The chemical problem at this site on an OsmC family peroxiredoxin from an Acidobacteriota bacterium was its mixed surface. Nonpolar side chains lay among charged ones on helices and nearby loops. Covering nonpolar surface is generally favorable, whereas stripping water from a charge is costly unless a partner replaces it.

The target sequence: MDDEQGNSGAKPIELALLALGGCTGFDVITILRKMRQPVVGYDIELHAQQRSEPPRVFTHVTIKHKLSGRIKPEALEKAIHLSETRYCSVSAMIAKTAKIETTFEIIPETEAAGE

The starting binder, a nanobody: QVQLVESGGGLVQAGGSLRLSCAASGNSGIVLGAGWYRQTPGSQRELVATIEADGTDFAGNTNYVDSVKGRFTISGDNAKNTVYLQMSSLKPEDTAVYYCNLELFDFSDFRDYDYWGQGTQVTVSS

All structures and effects were computed predictions, not measurements. Residues were numbered sequentially along each chain, not by an antibody scheme. The binding loops CDR1, CDR2 and CDR3 all reached the target. Every swap was made in the binder, on the best design so far, called the baseline.

## Design 1: F107L

F107L replaced a CDR3 ring that lay against target D27, T30, I31 and Y87. Against the starting baseline, the variant won on predicted affinity and was kept. Leucine still touched target I31 and Y87, and binder I30 gained target L82. A smaller nonpolar side chain probably fitted these helices more easily.

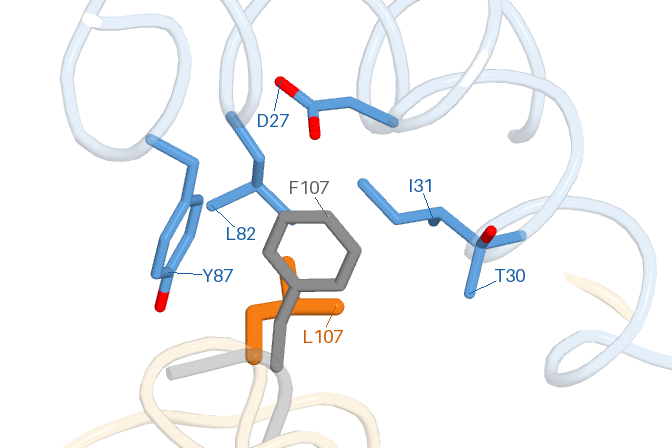
F107L, with the old side chain gray, the new one orange, and target D27, T30, I31, L82 and Y87 blue. Only one of the repeated predictions is pictured each time, with dashes for its possible hydrogen bonds; the text goes by what most predictions agree on, which may be fewer bonds.

## Design 2: S28E

S28E replaced a CDR1 serine that hydrogen-bonded to target R86. The prediction was that it strengthened binding, so it joined the baseline. Glutamate retained a backbone hydrogen bond, rested against the arginine and formed a salt bridge with it. Pairing opposite charges was the likely benefit.

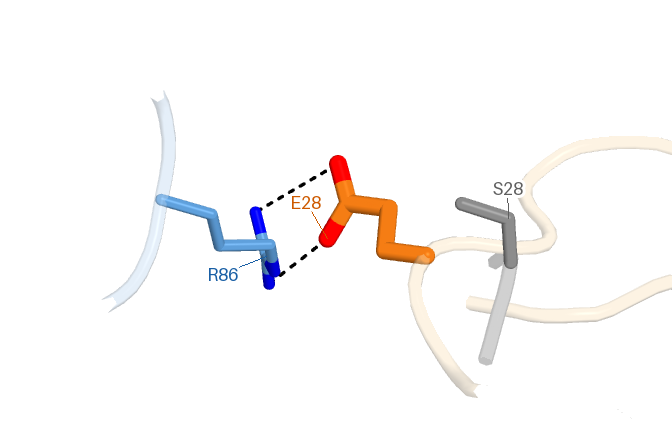
S28E beside target R86.

## Design 3: F105W

F105W enlarged a CDR3 ring that touched target T30 and K34. The computed outcome for binding was a decline, and the baseline stood. Tryptophan also reached target I31, but binder L32 and E52 lost contacts with target R36, which may have outweighed the gains in this setting.

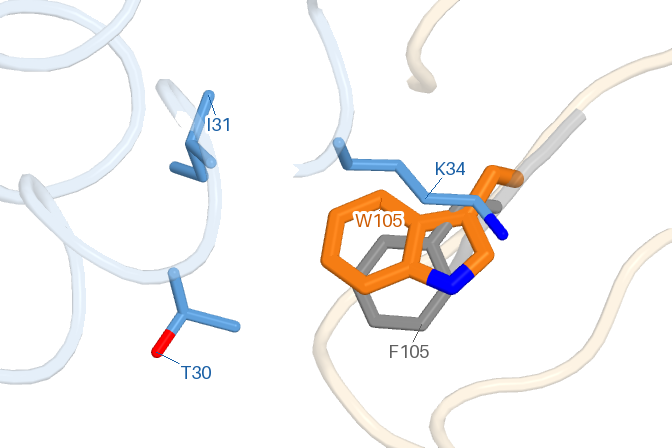
F105W with target T30, I31 and K34.

## Design 4: E28D

E28D shortened the CDR1 acid paired with target R86. This form was predicted to grip the target more tightly and became the baseline. Aspartate kept only the salt bridge, while neighboring binder G29 gained a backbone hydrogen bond to target K78. The shorter reach perhaps let the loop settle better without giving up the charge pair.

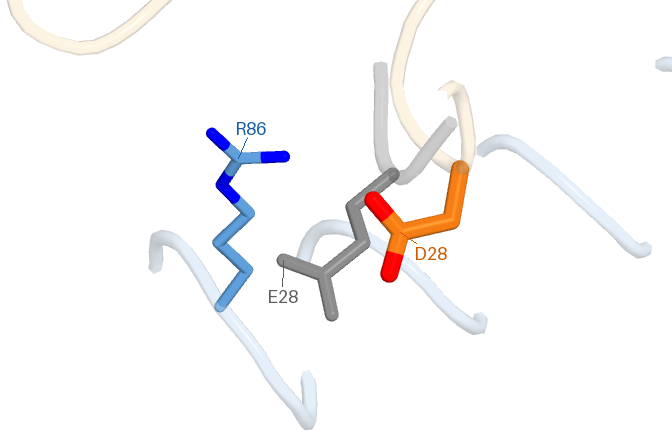
E28D near target R86, with the old binder laid onto the new pose.

## Design 5: T56I

T56I removed the hydroxyl from a CDR2 residue that leaned on target K78. In predicted binding, it came out far behind the baseline and was dropped. Isoleucine instead met target M35, E74 and A75, while hydrogen bonds from binder G29 to target K78, and from binder D54 to target Q37 and K72, disappeared. The disturbed polar contacts may explain the loss here.

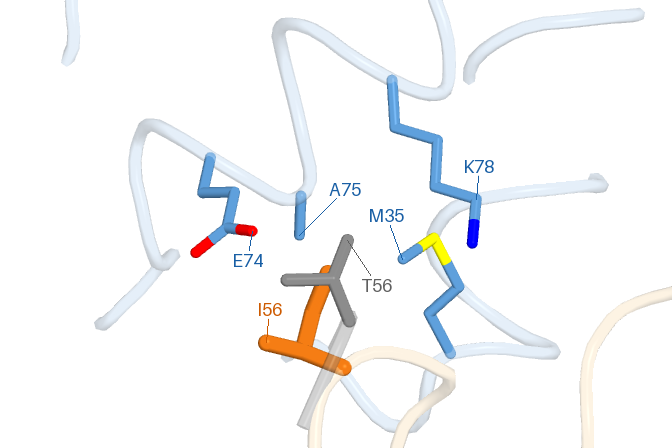
T56I among target M35, E74, A75 and K78.

## Design 6: A53V

A53V enlarged a CDR2 residue that had a backbone hydrogen bond to target R36. The variant roughly tied with the baseline on modelled affinity and was not adopted. Valine kept that bond and added nothing, as might be expected for a contact that did not rely on its side chain.

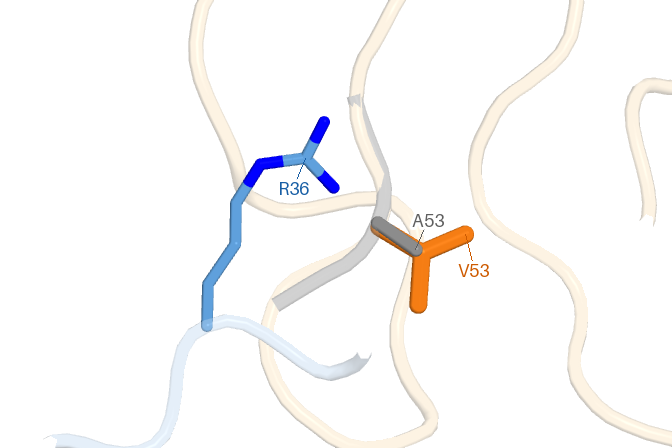
A53V next to target R36.

## Design 7: A53V+T56I+D57E

A53V+T56I+D57E altered CDR2, where A53 bonded to target R36, T56 touched target K78, and D57 formed a salt bridge with target K72 close to the like-charged target E74. Binding was predicted to be about unchanged, and the baseline stayed.

V53 kept its bond, I56 touched target E74 and K78, and E57 lost the salt bridge while remaining near E74. The large penalty of T56I alone was absent, so its effect apparently depended on its neighbors, although the contacts did not show why.

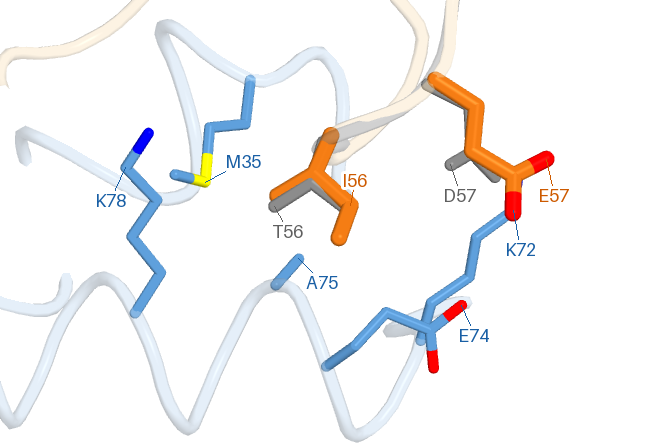
T56I and D57E with target M35, K72, E74, A75 and K78.

## Design 8: D106Q

D106Q neutralized a CDR3 aspartate that only grazed target Y87. The modelled result for binding was a steep decline, and the swap was discarded. Glutamine found no lasting contact, binder F110 gained target T30, and binder G29 lost its bond to target K78. Direct contacts hardly explained so large an effect; the aspartate may have supported the loop's shape or complemented nearby positive charge.

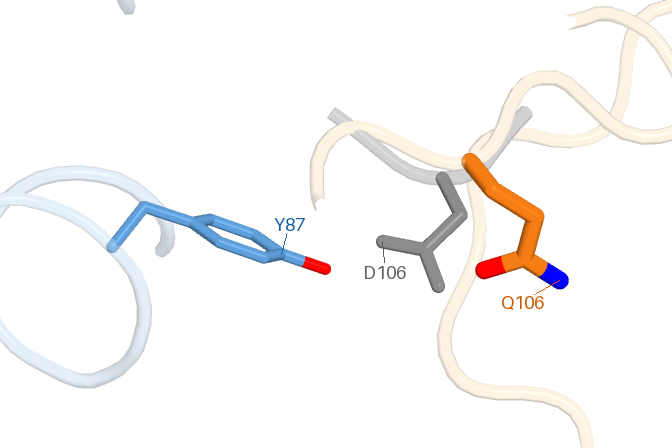
D106Q near target Y87.

## Design 9: T56I+F105W+R111G

T56I+F105W+R111G spanned CDR2 and CDR3. T56 had touched target K78, F105 had touched target T30 and K34, and R111 had no stable partner on the target. This form was predicted to hold on less tightly and was set aside.

I56 added target M35, E74 and A75, W105 added target I31, and G111 made no lasting contact. As with F105W alone, binder L32 and E52 lost contacts with target R36. That was a plausible cost, but no single swap could be blamed.

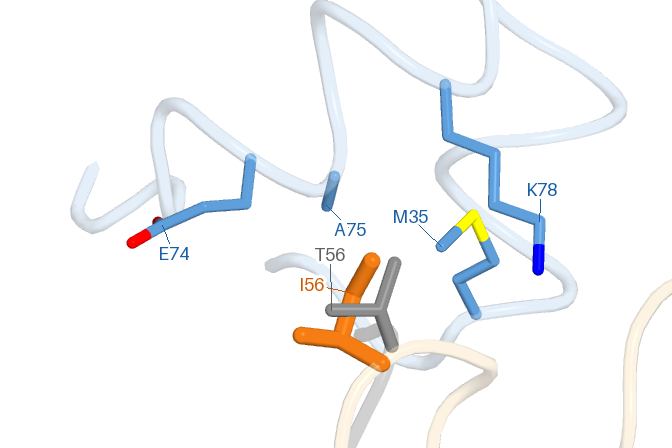
T56I from this combination, with target M35, E74, A75 and K78.

## Design 10: F110L

F110L removed a CDR3 ring that rested on target F26. Its expected binding fell far behind the baseline, so phenylalanine stayed. Leucine still touched F26, but binder G29 and D54 lost hydrogen bonds to the target. The contact between aromatic rings may have helped orient the whole binder.

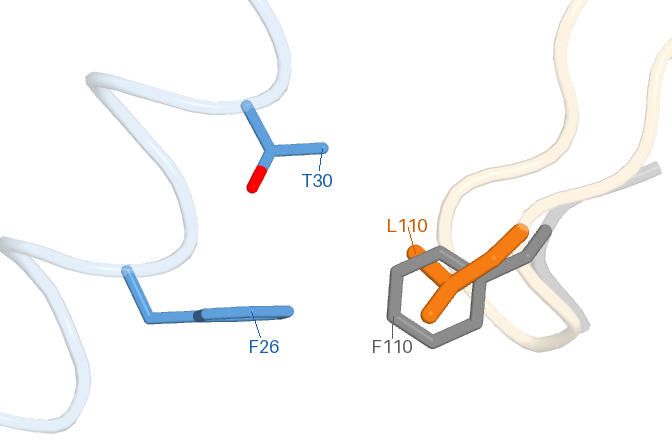
F110L with target F26 and T30.

## Design 11: I30Y

I30Y replaced a CDR1 isoleucine nestled among target I31, M35 and L82. Against the baseline, the variant lost heavily on predicted affinity and was rejected. Of those partners tyrosine kept only M35, and binder G29 lost its bond to target K78. A long ring with a polar tip probably fitted this nonpolar patch poorly.

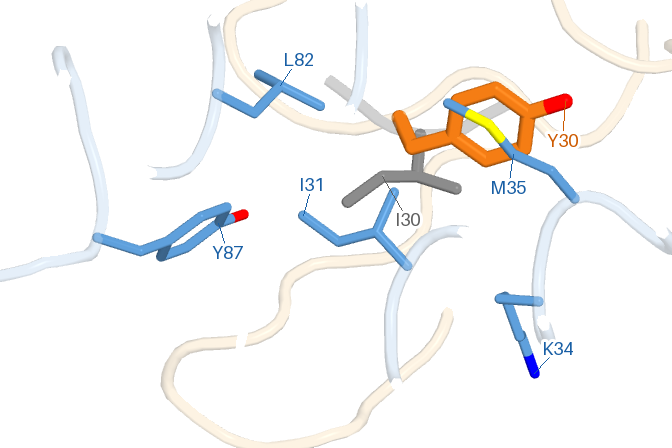
I30Y among target I31, K34, M35, L82 and Y87.

## Design 12: D28K

D28K reversed the CDR1 charge that paired with target R86. The expectation was weaker binding, and aspartate was retained. A backbone hydrogen bond to R86 replaced the salt bridge, and binder G29 again lost target K78. Together with the serine and glutamate variants, this suggested that negative charge mattered here.

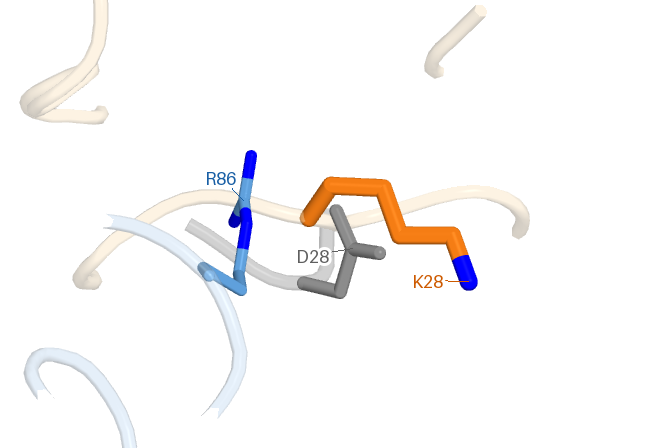
D28K beside target R86, with the old binder overlaid on the new pose.

## Design 13: L107T

L107T put a smaller, polar residue in CDR3, where leucine by then touched target D27, T30, I31 and Y87. The outcome was a sharp decline in computed binding, and leucine stayed. Threonine kept I31 and Y87 and hydrogen-bonded to the latter, but lost D27 and T30. The new bond apparently could not repay the lost coverage and the contacts lost in the other loops.

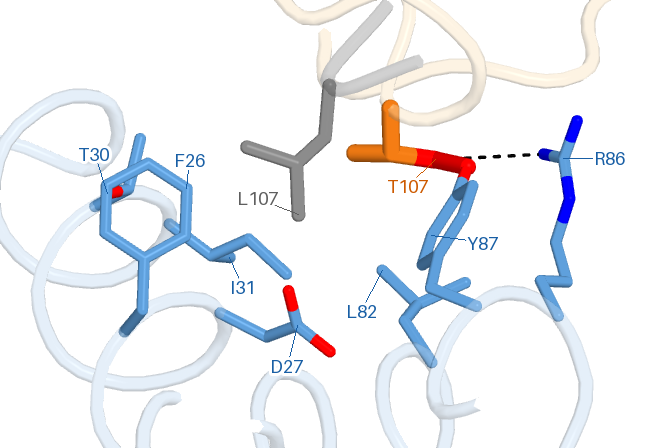
L107T with target F26, D27, T30, I31, L82, R86 and Y87.

## Design 14: A53V+D57E+F105W

A53V+D57E+F105W changed CDR2 residues that bonded to target R36 and K72, respectively, and the CDR3 ring on target T30 and K34. This form was modelled as gripping more tightly and became the baseline.

V53 kept its backbone bond, E57 only brushed target K72 but no longer sat close to target E74, and W105 added target I31. Binder D106 gained a hydrogen bond to target Y87, while binder D112 lost its salt bridge to target K34. Unlike in the earlier tryptophan designs, binder L32 and E52 held on to target R36. The combination may have accommodated the larger ring, but no swap earned the credit alone.

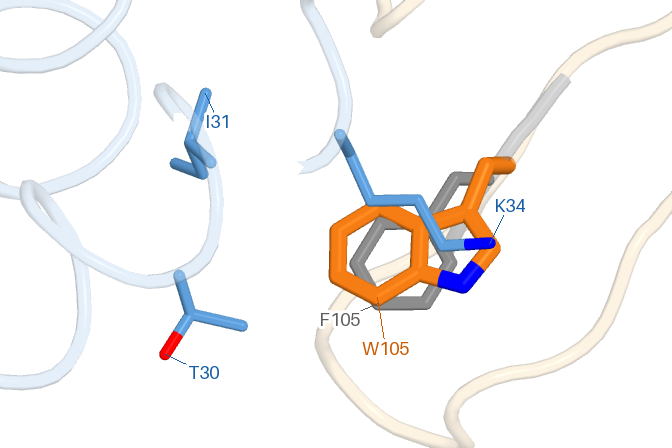
F105W from this combination, with target T30, I31 and K34.

## Design 15: L107W

L107W enlarged the CDR3 leucine that contacted target D27, T30, I31 and Y87 and had a backbone hydrogen bond to Y87. Predicted binding came out far behind the baseline, which was kept. Tryptophan touched only Y87, binder D106 and S108 lost that tyrosine, and binder F110 lost target F26. The bulky ring probably pushed the loop out of place.

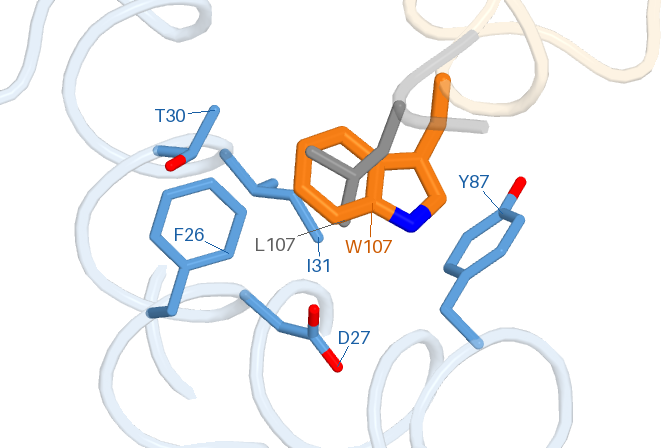
L107W with target F26, D27, T30, I31 and Y87.

## What the target favored

Design 14 was the best overall, with predicted binding far better than at the start. It carried S28D+A53V+D57E+F105W+F107L.

Its sequence: QVQLVESGGGLVQAGGSLRLSCAASGNDGIVLGAGWYRQTPGSQRELVATIEVDGTEFAGNTNYVDSVKGRFTISGDNAKNTVYLQMSSLKPEDTAVYYCNLELWDLSDFRDYDYWGQGTQVTVSS

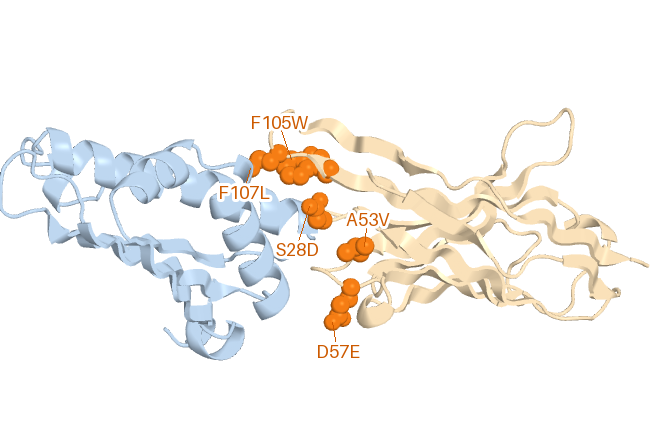
The final complex, with the target pale blue, the binder pale orange, and side chains that differ from the start as orange spheres.

The predictions favored a closely fitted nonpolar center: binder isoleucine 30 against target I31 and L82, leucine 107 against target I31 and Y87, and phenylalanine 110 against target F26. Tryptophan at binder 105, over target T30, I31 and K34, was favored only alongside A53V+D57E.

Around that center, they favored an acid at binder 28 facing target R86, preferably aspartate, along with aspartate at binder 106 and threonine at 56. Losing designs often gave up contacts with target R36 or the bond from binder G29 to target K78. The binder changes to avoid, by these predictions, were positive charge at 28, tyrosine at 30, isoleucine alone at 56, glutamine at 106, a bulky ring or small polar residue at 107, and leucine in place of the ring at 110.